Biochemist: A histidine sits in a loop of this target, a transposase from Hyphomicrobiales, surrounded by proline, leucine and phenylalanine. Our binder is a nanobody, numbered sequentially along the chain.

Target: MKLLTKAQYDKLLENGRRQAPLKGTEGELDFAPVVKLFNAYGAGTWLLTELDPDEPDIAWALADLGMGCAEFGTISLSELASLRHPLGFTLIERDRSWEASAPVSAYIRASVEAGHIIDHLPAEQQSSQAL

Starting nanobody: QVQLVESGGGLVQPGGSLRLSCAASGFTISKFISSWVRQAPGEGFEWVSSIVSSGGTVDGDSAKGRFTTSRDDAKNTLYLQMSNLQPEDTGVYYCATLFLSISGGLKFSWGQGTQVTVSS

A model of the two together, with the target as the first chain:
């Protein structure tokens, strides 16, 4: 199973390229997540925003692993795609029906407060333009 | 602290039944994939059965038709109901819960195991 469509991969890479000259500055961009990945059989949710343009196997994501917190950090796409339970079933899937309604900062604020990913925001929390 | 504690093992005659329990603490067992894994003397580990967060089960070949995995979320406890036990089912039975790292790796936390001996 492919974790990303070509369109999603291209958008994440474009986001990463736009971000690269701005990292570490006040000009950092606040992208809407492009895709949600999840563990089909247990805890594990990732909202991806951008790829590292120099190493595009590495993605930035808001992550929740079921341990009482949500964090924004990096993941390896090839490692996630390779995860199998010892009984042979593949763990990580793409949510084909989920769409972001806000920039990732809104998801981060709601999710950090809740201690787990909030992937549907109430209308009043969907403020600011998505990039 | 994540902790898993198995119990319910013992000596049983061929054709008999046992129910194993795995009490979880330090985490909510229903959020994660948990498994029964066994090790016969001198052999490697064999995944017997798993229960996923929704409550569905995935059974290994050795468990098919004879073993049933279930979970009591109120007690934070996993169960393995074993029936029609045979001498080849002898071994140490562990419960193991799968955790994911942020970078996408797998980690299992294991209990100490409970001995099952099937012998006439």
């Amino acid at each position: 199973m492919k974790l990303l469509t070509k369109a999603q991969y291209d958008k994440l890479l474009e986001n990463g390229r736009r971000q690269a000259p701005l990292k570490g500055t006040e000009g950092e961009l606040d992208f809407a997540p492009v895709v949600k990945l999840f563990n089909a059989y247990g805890a594990g949710t990732w909202l991806l925003t951008e790829l590292d343009p120099d190493e595009p196997d590495i993605a930035w994501a808001l992550a929740d692993l079921g341990m009482g917190c949500a964090e924004f950090g990096t993941i390896s796409l090839s490692e996630l795609a390779s995860l199998r339970h010892p009984l042979g079933f593949t763990l990580i899937e793409r949510d084909r029906s989920w769409e972001a309604s806000a920039p990732v900062s809104a998801y981060i604020r709601a999710s950090v407060e809740a201690g787990h990913i909030i992937d549907h925001l109430p209308a009043e929390q969907q403020s600011s333009q998505a990039l | 602290q994540v902790q898993l504690v198995e119990s319910g093992g013992g000596l049983v005659q061929p054709g008999g039944s046992l129910r194993l329990s795995c009490a979880a603490s330090g985490f909510t067992i229903s959020k994660f994939i948990s498994s029964w894994v066994r090790q016969a003397p001198g052999e490697g580990f064999e995944w017997v059965s798993s229960i996923v967060s929704s409550g569905g089960t995935v059974d290994g070949d050795s468990a098919k038709g004879r073993f049933t995995t279930s979970r009591d979320d109120a007690k934070n406890t996993l169960y393995l109901q074993m029936s029609n036990l045979q001498p080849e089912d002898t071994g140490v039975y562990y419960c193991a819960t799968l955790f994911l790292s942020i970078s996408g790796g797998l980690k299992f936390s294991w209990g100490q195991g409970t001995q099952v001996t099937v012998s006439s």

How does it sit?

Structural biologist: All three CDRs and framework Trp47 meet a largely hydrophobic surface that includes the target's His85, Tyr41, Trp46 and Met67. Every structure and binding effect here is a prediction, not a measurement.

Biochemist: The first trial is L100I, in CDR3. What happens?

Structural biologist: It is predicted to bind more tightly and becomes the running best. Leu100 rested against the target's Trp46; isoleucine keeps that contact and adds Asn39 and Leu83. The two side chains are equally large, so branching nearer the backbone probably fits this hydrophobic spot better.

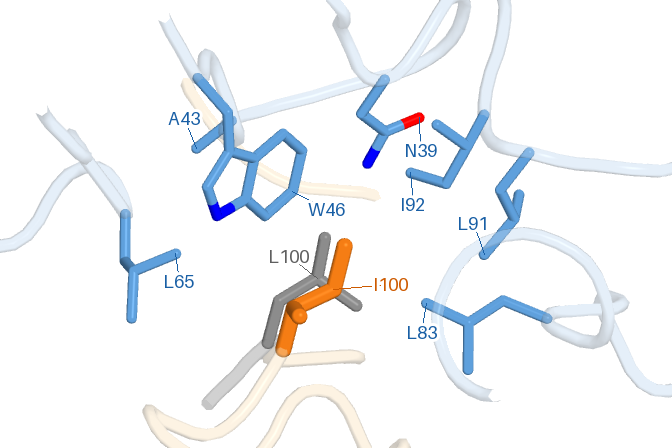
L100I near target Asn39, Trp46 and Leu83, with the old side chain gray, the new one orange and target residues blue. Only one of the repeated predictions is pictured each time, with dashes for its possible hydrogen bonds; the text follows the consensus of the predictions, so the two can differ.

Biochemist: With Ile100 in place, what about K31I in CDR1, plus S101T and L106E in CDR3?

Structural biologist: Predicted binding is about the same, so none is kept. Ile31 retains lysine's backbone hydrogen bond to target Ala43 and adds packing on Ala43 and Gly66. Residue 101 still only grazes target Leu65, and residue 106 stays on Leu83. The binder's Ile33 and Ile100 also gain contacts, and its Ser103 forms a backbone hydrogen bond with target Ser76, all without net benefit.

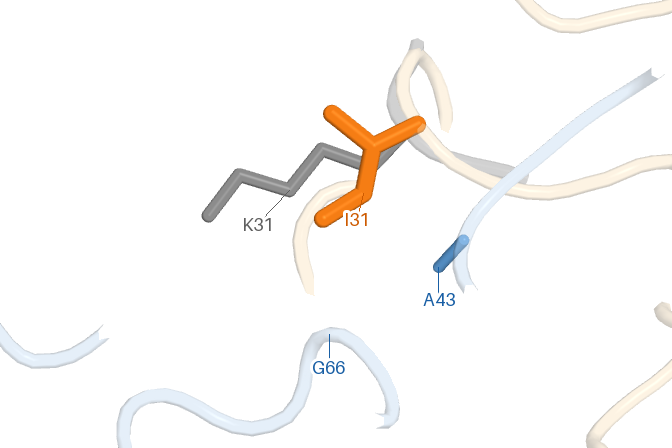
K31I beside target Ala43 and Gly66.

Biochemist: And L106E alone?

Structural biologist: It is computed to be neutral and is set aside. Glutamate lies against target Leu83 as leucine did, perhaps using its methylene groups while its charge stays in solvent. The backbone bond from binder Ser103 to target Ser76 appears again.

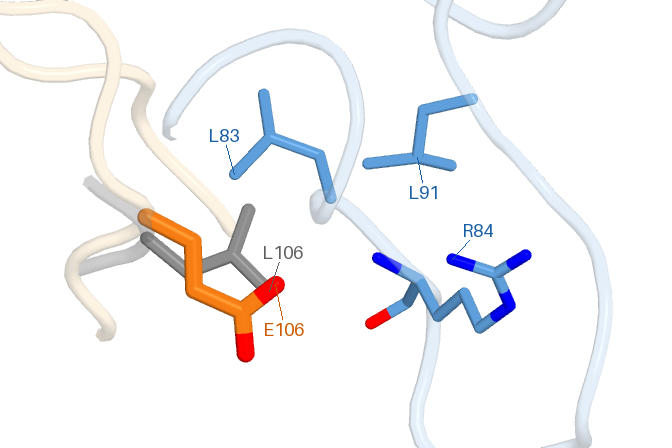
L106E with target Leu83, Arg84 and Leu91.

Biochemist: How does S101Y fare?

Structural biologist: It underperforms the running best in silico. Tyrosine, like serine, merely brushes target Leu65, although the neighboring Ile102 now reaches target Ala63. The ring may burden the loop without finding a partner, but the contacts don't explain the loss.

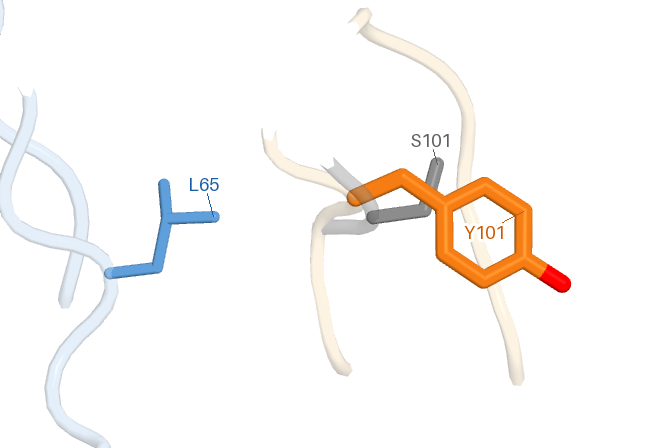
S101Y near target Leu65.

Biochemist: One position along, I102M?

Structural biologist: The model finds it about as likely to bind, so isoleucine stays. In the running best, Ile102 skims the target's Leu65, Glu71, Thr74 and Ile75. The flexible methionine settles on Leu65, apparently an even trade.

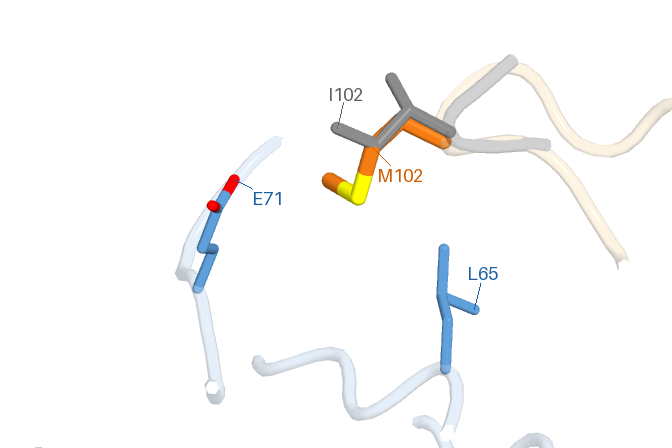
I102M with target Leu65 and Glu71.

Biochemist: What do S53A and V58F in CDR2 do alongside S103T in CDR3?

Structural biologist: Together they leave predicted binding essentially unchanged, and are dropped. Ala53 keeps the backbone hydrogen bond with target Tyr41 but lacks the hydroxyl that gave serine another. Val58 lay on target Leu87 and Phe89, whereas Phe58 lies on Tyr41 and Phe89. Residue 103 stays peripheral, near target Glu79. A loss and a gain could be cancelling.

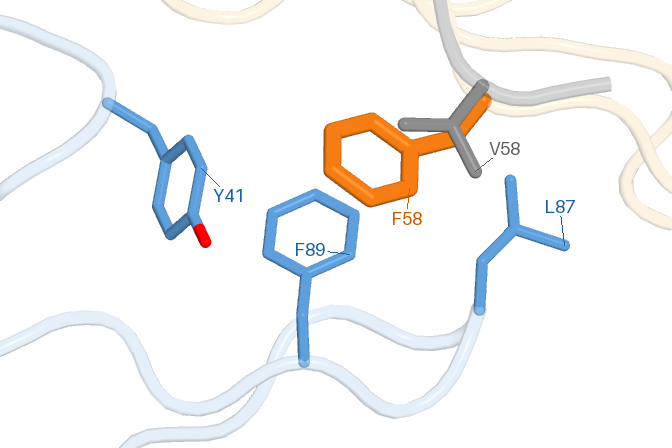
V58F among target Tyr41, Leu87 and Phe89.

Biochemist: Take V52L in CDR2, with I100V and L106F.

Structural biologist: That variant is far less likely to bind, by the model, which cannot place it reliably. The original residues covered target Tyr41 from position 52, Asn39, Trp46 and Leu83 from 100, and Leu83 from 106. Valine might underfill its spot, or the larger residues might crowd theirs, but this trial cannot separate them.

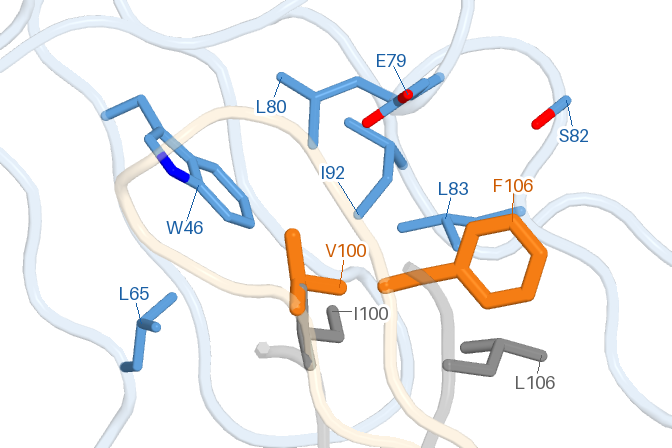
I100V and L106F near target Trp46, Leu65 and Leu83.

Biochemist: What is the effect of F32S, in CDR1?

Structural biologist: It is predicted to bind much more weakly. Phe32 spreads over the target's Ala43, Gly66 and Met67, while serine holds no lasting contact. Alanine and glycine leave room for a flat ring to approach the backbone, and a small polar residue presumably cannot replace that cover.

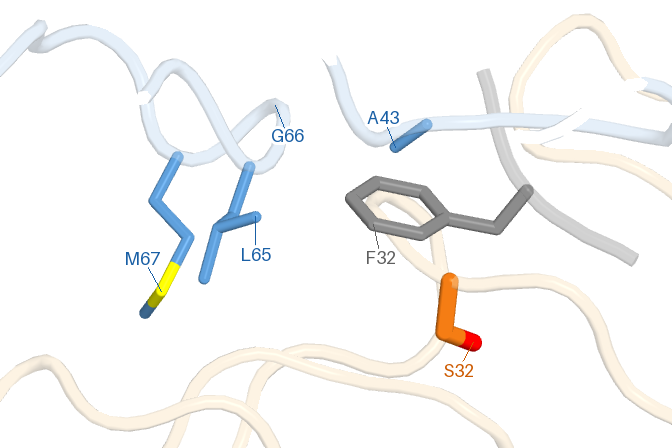
F32S facing target Ala43, Gly66 and Met67.

Biochemist: Now I33G in CDR1, with F99A and I102V in CDR3.

Structural biologist: The set is computed to be strongly unfavorable, and no dependable complex emerges. Ile33 had leaned on target Tyr41 and Phe99 on Met67, while Ile102 touched only lightly. Each substitution removes hydrophobic bulk, a plausible shared cause, though none is isolated.

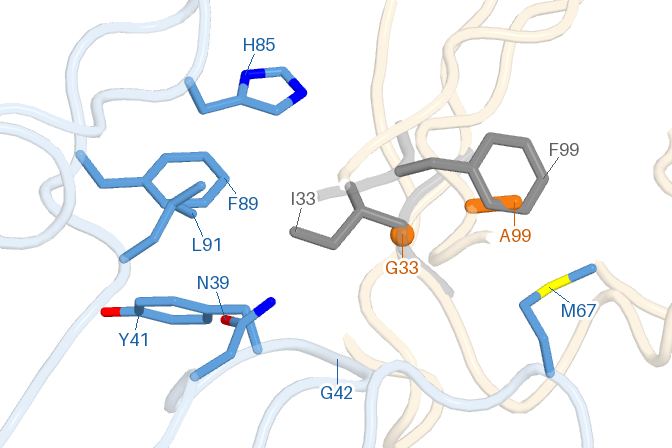
I33G and F99A overlaid on the earlier design's pose, with target Tyr41 and Met67.

Biochemist: How about F32L and I100V, together with S50F in CDR2?

Structural biologist: In silico this falls far below the running best, with its position on the target uncertain. It removes the ring over target Met67, shortens the side chain at Trp46, and replaces the serine that hydrogen-bonds to His85 with a bulky group that cannot. Any of these could contribute.

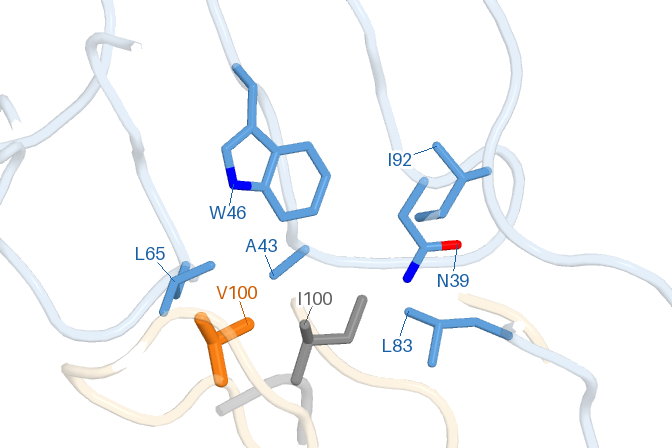
I100V overlaid on the earlier design's pose, near target Asn39, Trp46 and Leu83.

Biochemist: What of S35M in CDR1, with G104V and F108V in CDR3?

Structural biologist: Much weaker binding is predicted. Met35 trades serine's hydrogen bond to target His85 for contact with Pro86, which Val108 no longer holds as phenylalanine did. Val104 presses on target Ile75, Glu79 and Leu80, which glycine only skirted. The binder's Ile33 and Ile100 gain contacts, but Val58 loses target Phe89 and Leu98 loses Leu91. The interface seems to rearrange at a cost that I can't assign to one substitution.

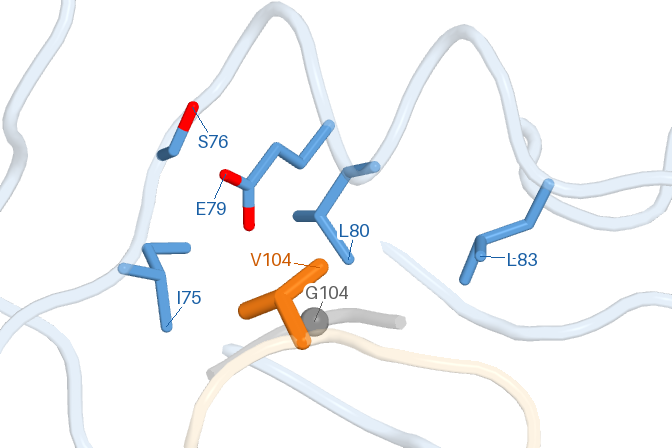
G104V against target Ile75, Glu79 and Leu80.

Biochemist: Suppose I100W, I102V and G105M go in together, all in CDR3.

Structural biologist: The model makes binding far less likely and offers no trustworthy arrangement. Tryptophan may be too large for Ile100's place among target Asn39, Trp46 and Leu83. But Gly105, at the edge of target Glu79 and Leu83, also gains bulk, and residue 102 shrinks, so the cause stays open.

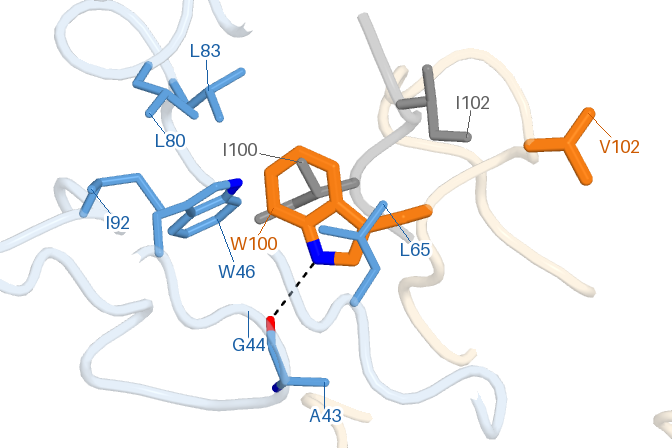
I100W and I102V near target Trp46, Leu65 and Leu83.

Biochemist: And S53Y combined with F99L and I102Y?

Structural biologist: That is computed to be highly unfavorable, with no convincing binding mode. The small serine bonded to target Tyr41 becomes a large ring, the phenylalanine on Met67 becomes aliphatic, and another ring arrives near Leu65. Crowding and lost packing are both possible.

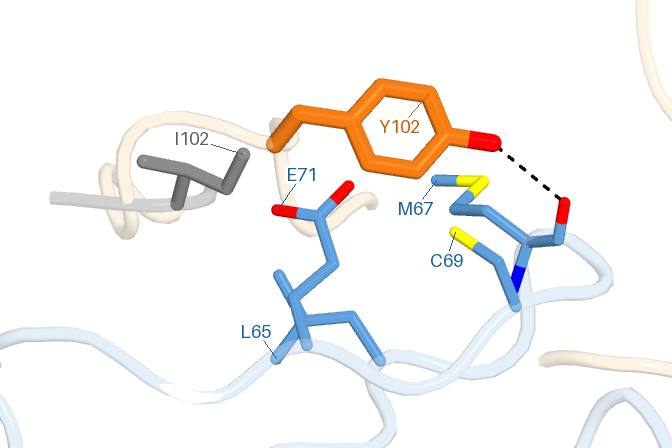
I102Y near target Leu65, Met67 and Glu71.

Biochemist: Consider F32L, S50Y and L106V.

Structural biologist: They underperform by a wide margin in silico, and the predicted placement is unreliable. Tyrosine has a hydroxyl, but much farther out than the one Ser50 offers target His85. The side chains on target Met67 and Leu83 shrink too. Both variants with a ring at 50 also carry F32L, so those effects can't be untangled.

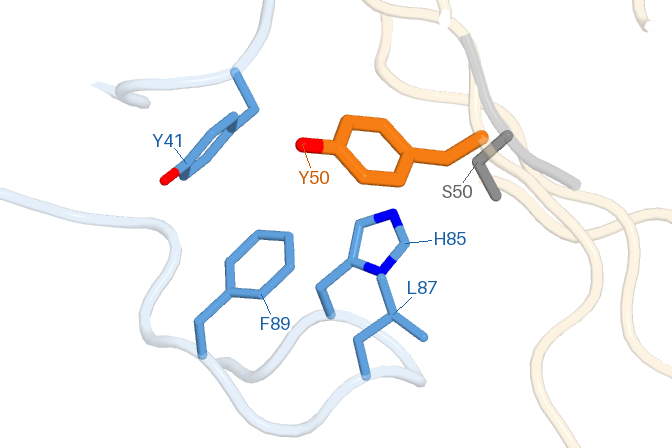
S50Y with target Tyr41, His85, Leu87 and Phe89.

Biochemist: What does L98P do, near the base of CDR3?

Structural biologist: It is far less likely to bind, by the model, and finds no well-defined position. Leu98 had touched target Leu91. Proline also removes a backbone NH and restricts the chain, so I suspect it distorts the loop that presents the binder's Phe99 and Ile100.

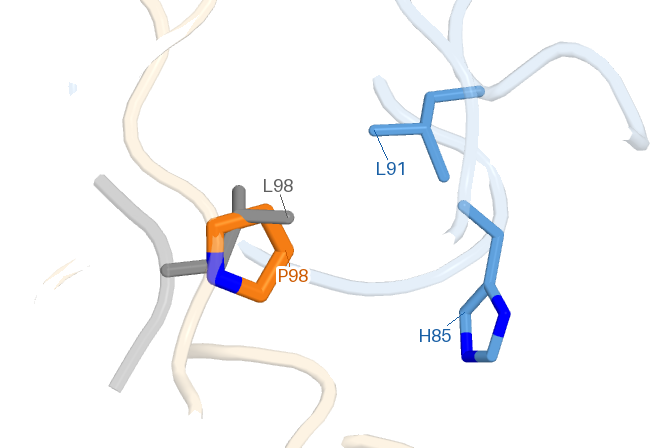
L98P near target His85 and Leu91.

Biochemist: How does I33L compare?

Structural biologist: It is predicted to bind more weakly. Leucine keeps isoleucine's contact with target Tyr41 and adds His85 and Phe89, while binder Phe27 reaches target Met67 and binder Leu106 reaches Leu91. Those gains don't account for the result. Isoleucine's branching may simply suit the local backbone better.

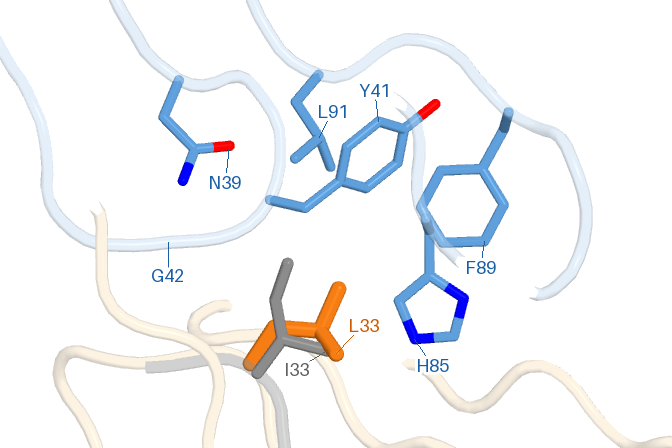
I33L among target Tyr41, His85 and Phe89.

Biochemist: What happens with V58F, S101T and L106E together?

Structural biologist: This combination outperforms the running best in silico and replaces it. Phe58 keeps valine's contacts with target Leu87 and Phe89 and extends to His85. Thr101 still hardly meets target Leu65, and Glu106 remains on Leu83.

Elsewhere, binder Phe27 gains target Met67, Ile33 gains Leu91, and Ser50 nestles against His85. The binder's Ser35 loses its hydrogen bond to His85, Leu98 leaves Leu91, and Phe108 leaves Pro86. A broader ring on that hydrophobic loop is an appealing explanation, but each substitution appeared earlier in a neutral trial, so the credit belongs to the combination.

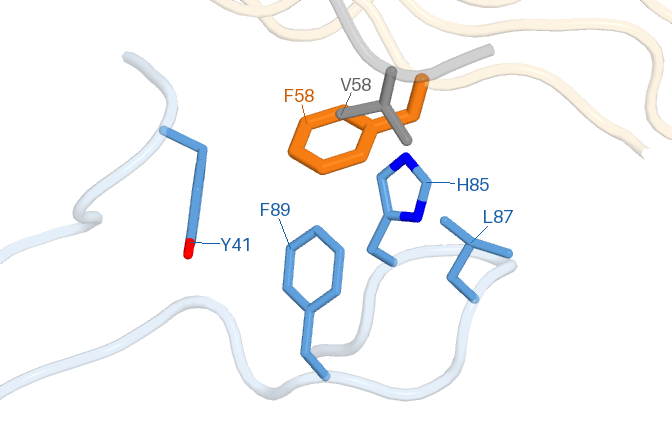
V58F with target Tyr41, His85, Leu87 and Phe89.

Biochemist: Which design is best overall?

Structural biologist: That one, carrying V58F, L100I, S101T and L106E. It is predicted to bind far more tightly than the start, and its modelled interface is confident. Its CDR3 also hydrogen-bonds to target Ser76 through Ser103, and to Glu79 through Ser103 and the Gly105 backbone.

Final nanobody: QVQLVESGGGLVQPGGSLRLSCAASGFTISKFISSWVRQAPGEGFEWVSSIVSSGGTFDGDSAKGRFTTSRDDAKNTLYLQMSNLQPEDTGVYYCATLFITISGGEKFSWGQGTQVTVSS

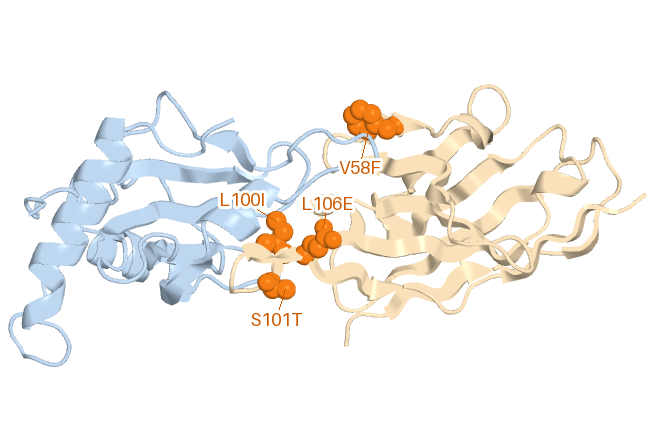
The whole final complex, with the target pale blue, the binder pale orange and side chains that differ from the start as orange spheres.

Biochemist: So what does this target want from a binder?

Structural biologist: The predictions favor well-fitted hydrophobic side chains with a few hydrogen bonds among them. Single substitutions support phenylalanine at binder position 32, over target Ala43, Gly66 and Met67, and isoleucine rather than leucine at both 33, against Tyr41, and 100, against Trp46 and Leu83.

With less direct evidence, they favor the binder's Trp47 and Phe58 on the target's His85 loop, Val52 on Tyr41, Phe99 on Met67, and small serines at 50 and 53 to bond with His85 and Tyr41. Binder position 102 tolerates methionine and 106 tolerates glutamate, which did best alongside Phe58 and Thr101.

They disfavor serine at 32, proline at 98 and tyrosine at 101. More tentatively, they warn against stripping several hydrophobic side chains at once, or putting bulk at Ser50 or the CDR3 glycines. Extra contacts alone do not ensure tighter predicted binding.